Student: How does a small binder grip a helical surface where greasy and aromatic side chains sit among charged ones? The target is a PadR-like family transcriptional regulator from Pseudomonadota.

Its sequence: MKQIADYTDRSYWQGTIKMSLSKFFVLCVLHRKPMHGYEVVQAVEKTTNGCCSPSEGTVYPVLNEFEAGGYLTSHPEVVQGRQRKVYELTNKGRDAFRVATEAWMDVTQHILASRDATQTRTASSTTPVPQPQGKACCE

The starting minibinder: SEPDAGLSPAEKRYLREIREAWTEFLIAAGESPARARRIARFIADTLRDYARENGVSLLVLVQ

This is the structural model for those sequences.
């Protein structure tokens, strides 16, 4: 039976948000330093307390996808008799991190704008705050 | 204890607003308050560090 999304299900939207954030967090942690694959899993899990990577089945496919696209490179390293991959952002990967960060900044601006609109309707006075102008990111 | 050293008062306020807005959004999306706060802090810290690396203000980063 084919899967049909239930858009009234909170877990569907929660999963979509988690997957999008998982890709961003992988770029974020590798932007800081090269890491073994298991270290990337640990760093993403620690950051999200398990919300975006409930299993290794999320992070490793992202690593493979990014490496296949040239955003990461890896090299083997032997640790305690085991061969492990050390992942590192390429220049293309650093550019992807920049673009992703700017995209998530646009989302942040929209979330802030939505919050301000709610506060305006429930509160009669607010201190003016400089607000960045940006295009809506609803595509 | 001063990761925001060198930021203007407006930039510090903006970072606090980013953390609060993301926390509220993530709680509404089903995250626990503790996880929401942790994720929101990571996002805000990433944006702050990005602005610092590029020598620009958080308030004009995407302009």
């Amino acid at each position: 039976m084919k899967q049909i999304a239930d858009y009234t299900d909170r877990s569907y939207w929660q999963g979509t948000i988690k997957m999008s954030l998982s890709k961003f967090f992988v770029l974020c942690v590798l932007h800081r330093k090269p890491m073994h694959g298991y270290e990337v899993v640990q760093a993403v899990e620690k950051t999200t307390n398990g919300c975006c990577s409930p299993s290794e089945g999320t992070v490793y496919p992202v690593l493979n996808e990014f490496e296949a696209g040239g955003y990461l490179t890896s090299h083997p390293e032997v640790v305690q008799g085991r061969q492990r991959k050390v992942y590192e952002l390429t220049n293309k990967g650093r550019d992807a991190f920049r673009v992703a960060t700017e995209a998530w900044m646009d989302v942040t601006q929209h979330i802030l704008a939505s919050r301000d609109a709610t506060q305006t309707r429930t509160a009669s006075s607010t201190t003016p705050v400089p607000q960045p102008q940006g295009k809506a990111c609803c595509e | 204890s001063e990761p925001d050293a060198g930021l203007s008062p407006a930039e510090k306020r903006y970072l606090r607003e980013i953390r609060e807005a993301w926390t509220e959004f993530l709680i509404a999306a089903g995250e626990s308050p503790a996880r929401a706060r942790r994720i929101a802090r990571f996002i805000a810290d990433t944006l702050r560090d990005y602005a610092r690396e590029n020598g620009v203000s958080l308030l004009v980063l995407v302009q």

Tutor: It has to match both shape and chemistry. Every structure and outcome here is a computed prediction, not a laboratory measurement. Each design makes swaps in the incumbent, the best binder so far, and they carry forward only if it ranks higher.

Student: Does W22Q with A29V improve or worsen binding?

Tutor: It worsens predicted binding. In the binder's first helix, W22 lies against target W104, V107, T108 and I111 and hydrogen-bonds to T108, while A29 only grazes the target. The variant cannot be placed reliably. Losing the large ring is a plausible cause, but neither swap is isolated.

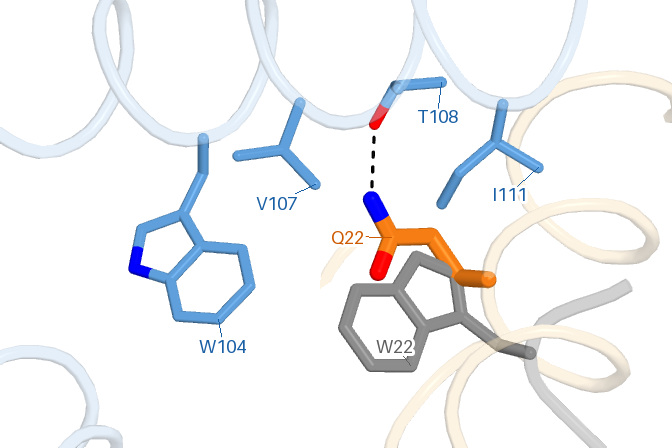
W22Q is shown with the old side chain gray, the new one orange, and target W104, V107, T108 and I111 blue. Each close-up shows one of several predicted models, with close polar atoms joined by dashes; the text counts only contacts that most of the models share.

Student: What does L47I do to affinity?

Tutor: It leaves predicted affinity about the same. This second-helix leucine touches target M105. Isoleucine also reaches T108, but adds no bulk.

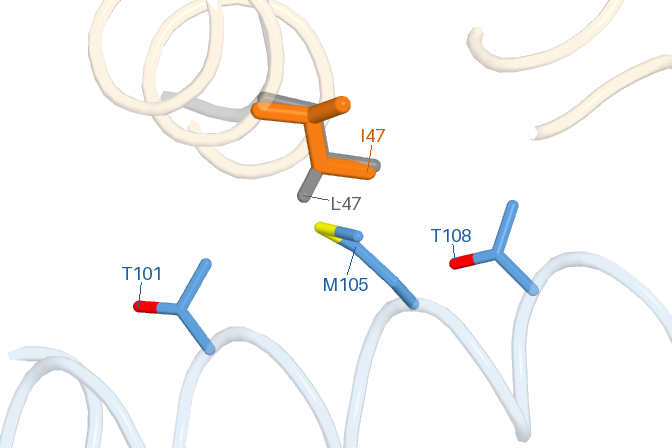
L47I is shown beside target T101, M105 and T108.

Student: After A21S, how well does it bind?

Tutor: Less well, the prediction says. First-helix A21 rests on target L112, and the serine design finds no dependable placement. A hydroxyl may be unwelcome against that greasy side chain.

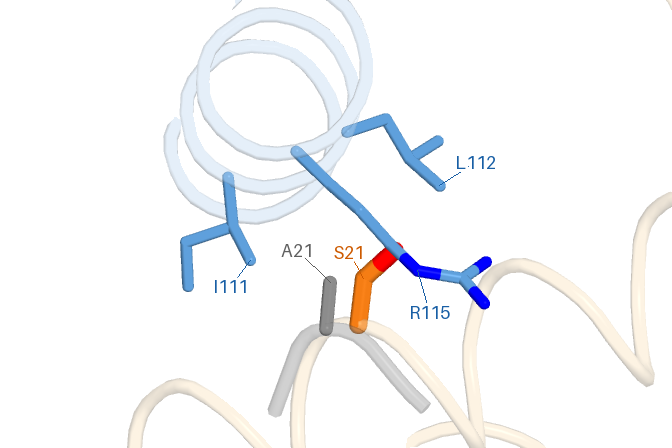
A21S is shown beside target I111, L112 and R115.

Student: Does L47F bind more tightly than the incumbent?

Tutor: Yes, far more tightly as modelled, and it becomes the incumbent. Where leucine meets target M105, phenylalanine spans T101, W104, M105 and T108, probably filling spare room. Elsewhere, binder A29 gains a backbone hydrogen bond to target Q14.

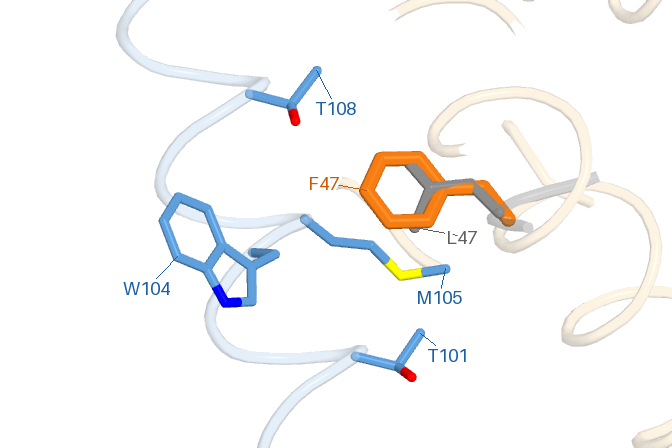
L47F is shown beside target T101, W104, M105 and T108.

Student: Does L26F help or hurt?

Tutor: It hurts predicted binding. First-helix L26 skims target L21, and phenylalanine presses against it, but binder R38 and I39 lose contacts along target K46 to T48. The ring may nudge the second helix away.

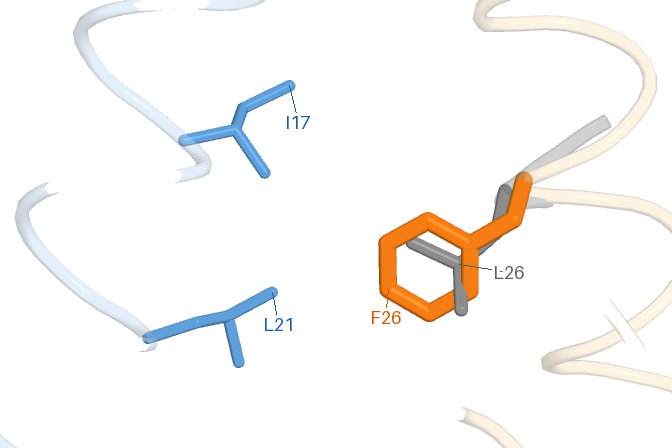
L26F is shown beside target I17 and L21.

Student: What do A28E and F47I together do to affinity?

Tutor: They sharply reduce predicted affinity. First-helix position 28 loses its backbone hydrogen bond to target R10, and isoleucine gives up target T101 and W104. The earlier swaps at 47 suggest the missing ring matters, though A28E may contribute.

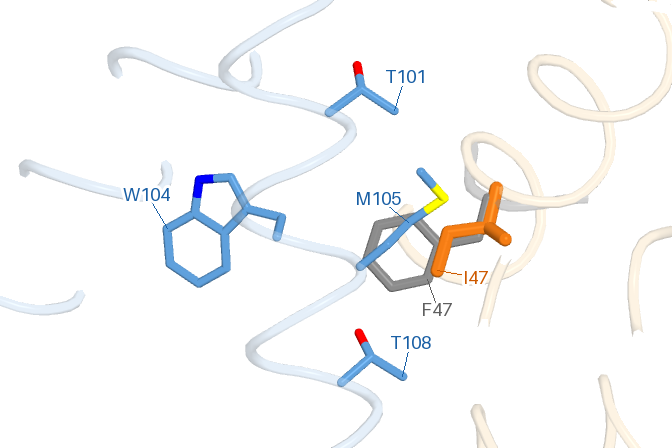
F47I is shown beside target T101, W104, M105 and T108.

Student: How well does it bind after I39Y with F47V?

Tutor: Far less well in the prediction, with no trustworthy bound arrangement. Second-helix I39 nestles against target F25, T47 and T48. Tyrosine might crowd that spot while valine underfills the space at 47, but their effects cannot be separated.

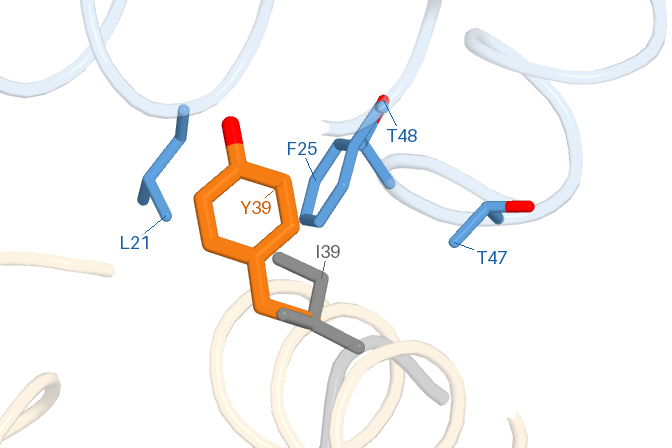
I39Y is shown beside target L21, F25, T47 and T48.

Student: Is the F42L design a tighter binder?

Tutor: No, computed binding is weaker. At this second-helix position, leucine keeps target F25 and T47 but loses C28 and V29, apparently lacking the ring's reach.

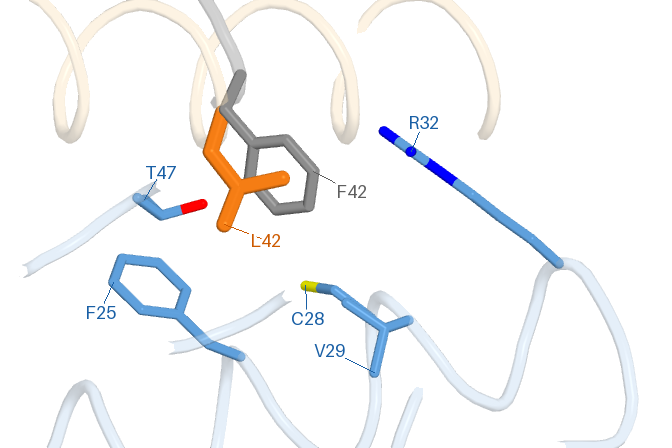
F42L is shown beside target F25, C28, V29 and T47.

Student: Does E31H improve or worsen binding?

Tutor: It worsens modelled binding. The loop glutamate forms a salt bridge with target K18, whereas histidine merely brushes Q14 and I17. That alone doesn't establish the lost bridge as the cause.

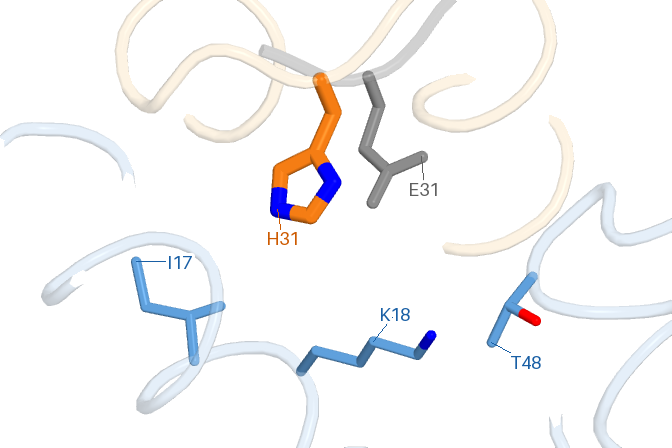
E31H is shown beside target I17, K18 and T48.

Student: What happens to affinity with I18Q and Q63F?

Tutor: It is predicted to fall steeply, and the binder's position becomes uncertain. First-helix I18 sits on target T108, while terminal Q63 hardly meets target Q109. I suspect the loss of hydrophobic packing at 18, but the swaps come together.

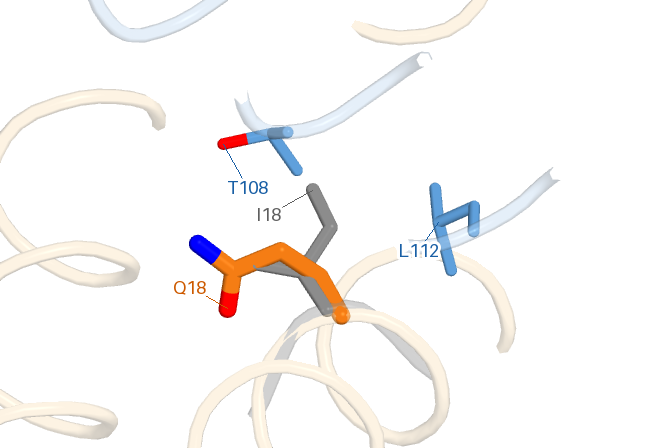
I18Q is shown beside target T108 and L112.

Student: After Y14W, how well does it bind?

Tutor: About as well as before, by prediction. Either ring leans from the first helix onto target L112, and the larger one finds no new partner.

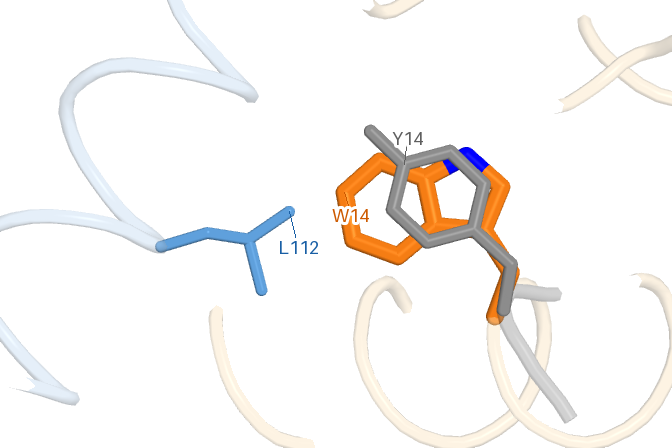
Y14W is shown beside target L112.

Student: Does E20T with Q63K bind more tightly?

Tutor: No, predicted binding is essentially unchanged. First-helix position 20 trades its salt bridge with target R115 for simple packing, while K63 makes a backbone hydrogen bond to target Q109. The effects could be small or could cancel.

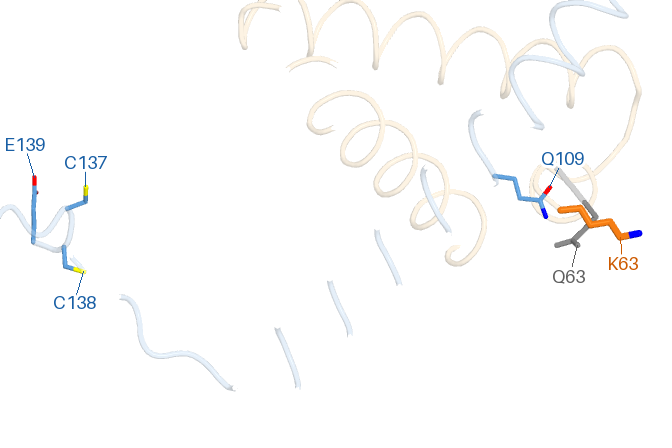
Q63K is shown beside target Q109, C137, C138 and E139.

Student: Do R35T and D49Q improve or worsen binding?

Tutor: Neither; the prediction looks neutral. Both lie in the second helix. R35 touches target N49 and G50 and hydrogen-bonds to the N49 backbone, while threonine scarcely reaches that loop, so those contacts seem dispensable. Binder position 49 only grazes target R32 either way.

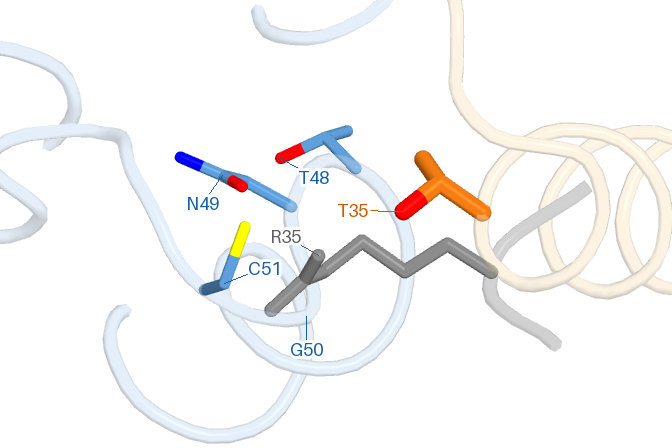
R35T is shown beside target T48, N49, G50 and C51.

Student: What does E31L do to affinity?

Tutor: It leaves expected affinity about where it is. Leucine also gives up the bridge to target K18, and just skims C51. So losing that bridge cannot by itself explain histidine's penalty, which remains unclear.

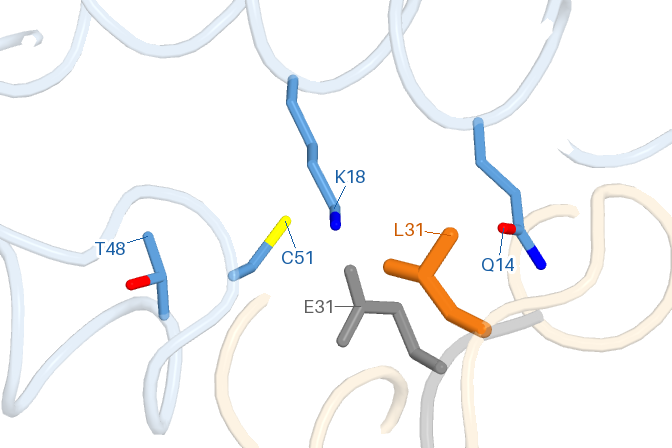
E31L is shown beside target Q14, K18, T48 and C51.

Student: How well does it bind after L58I?

Tutor: Better, as predicted, making this the incumbent. Neither residue at this loop position holds a lasting contact with the target, so the contacts don't explain the gain.

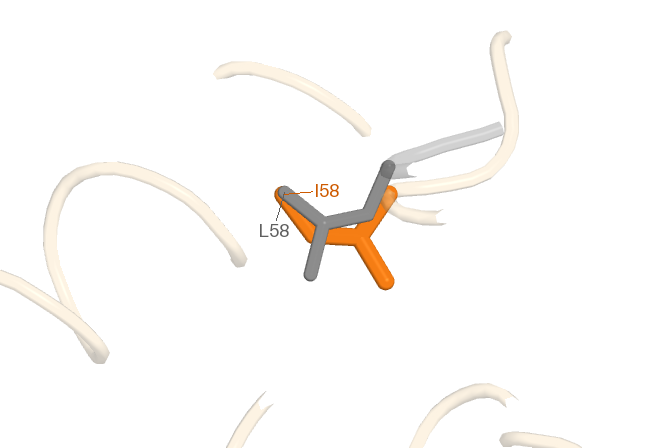
L58I is shown with no target residue near enough to draw.

Student: Does E17R with L61I bind more tightly?

Tutor: No, modelled binding is much the same. First-helix E17 hardly reaches the target. Arginine meets target L112 and pairs with D116, but approaches positive R115, perhaps offsetting the benefit. Binder loop position 61 keeps touching target M105.

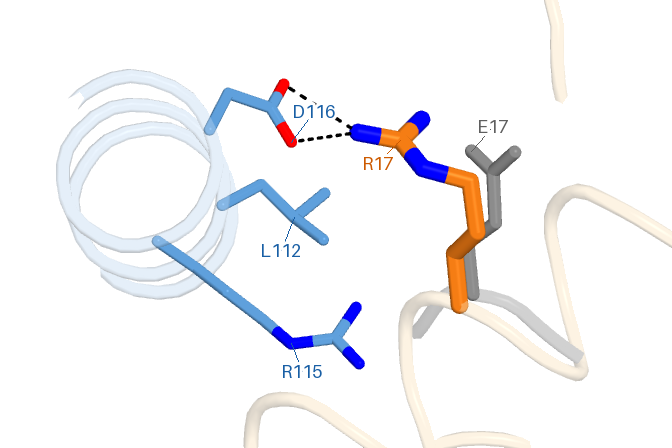
E17R is shown beside target L112, R115 and D116.

Student: Does Y14R with E17L improve or worsen binding?

Tutor: It improves predicted binding, and both swaps join the incumbent. Position 14 lets go of target L112, while leucine at 17, like glutamate, only brushes target L112 and R115. The contacts offer no clear reason, and neither swap can take sole credit.

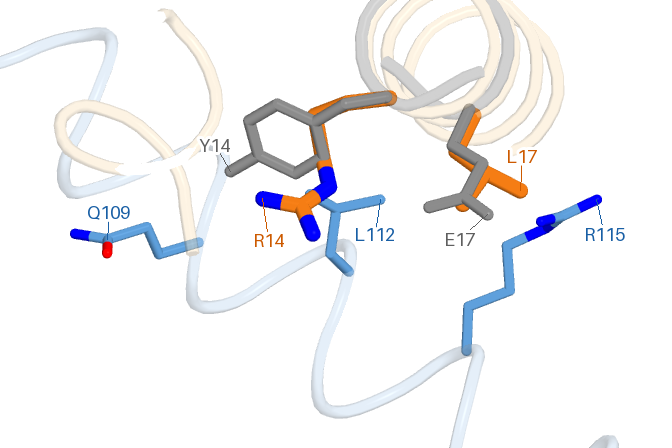
Y14R and E17L are shown beside target Q109, L112 and R115.

Student: What do F42I and Y50Q do to affinity?

Tutor: They greatly reduce computed affinity. Isoleucine loses target C28. Second-helix Y50 covers target F97, R98, T101, E102 and M105 and hydrogen-bonds to E102, while glutamine retains only T101 and M105. Both lost rings may contribute.

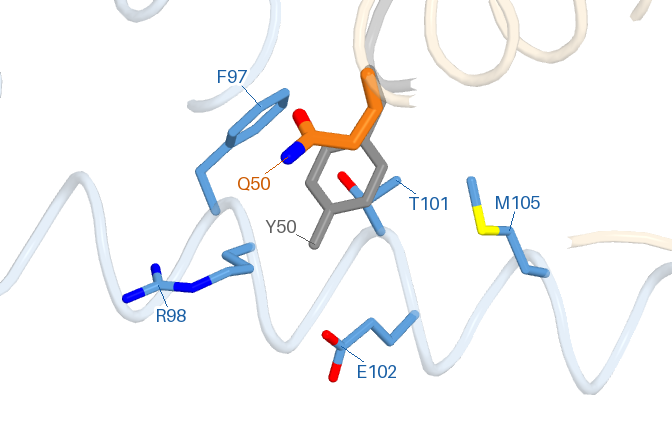
Y50Q is shown beside target F97, R98, T101, E102 and M105.

Student: After E20D, how well does it bind?

Tutor: It is expected to bind about as well. The shorter aspartate loses the salt bridge to target R115, again suggesting that this pairing is optional.

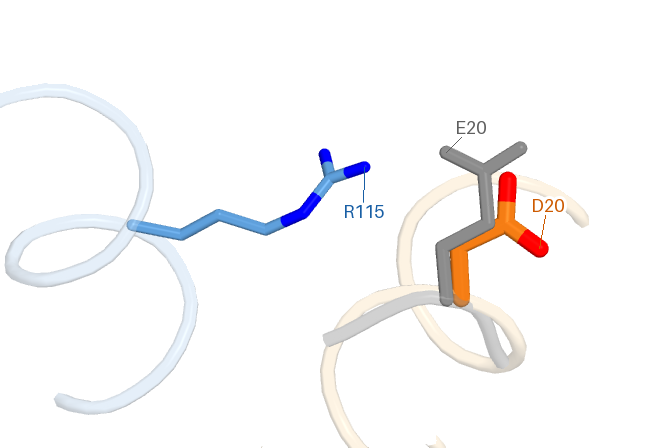
E20D is shown beside target R115.

Student: Which design is best overall?

Tutor: The one carrying Y14R, E17L, L47F and L58I. It ranks far above the start, with a confidently predicted interface.

Its sequence: SEPDAGLSPAEKRRLRLIREAWTEFLIAAGESPARARRIARFIADTFRDYARENGVSILVLVQ

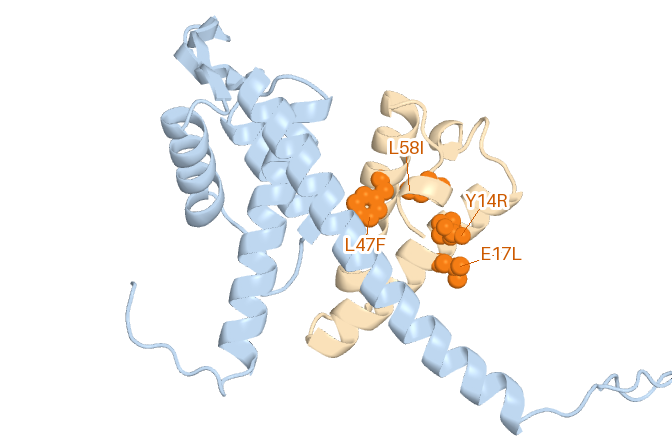
The final complex shows the target in pale blue and the binder in pale orange, with side chains that differ from the start as orange spheres.

Student: So what does this target want from a binder?

Tutor: The predictions favor a hydrophobic face across both helices. On the second, that means aromatic rings: F47 against target T101, W104, M105 and T108, and F42 against target F25 and C28. On the first, it means small, nonpolar A21 against target L112.

Paired swaps suggest, less firmly, keeping aromatic W22 by target W104, aromatic Y50 by target F97, and aliphatic I18 and I39 by target T108 and F25 respectively. The polar contacts of binder positions 20, 31 and 35 look replaceable, though histidine at 31 fares worse. The predictions disfavor shrinking the central rings, making that face more polar, or adding bulk indiscriminately, as with phenylalanine at 26.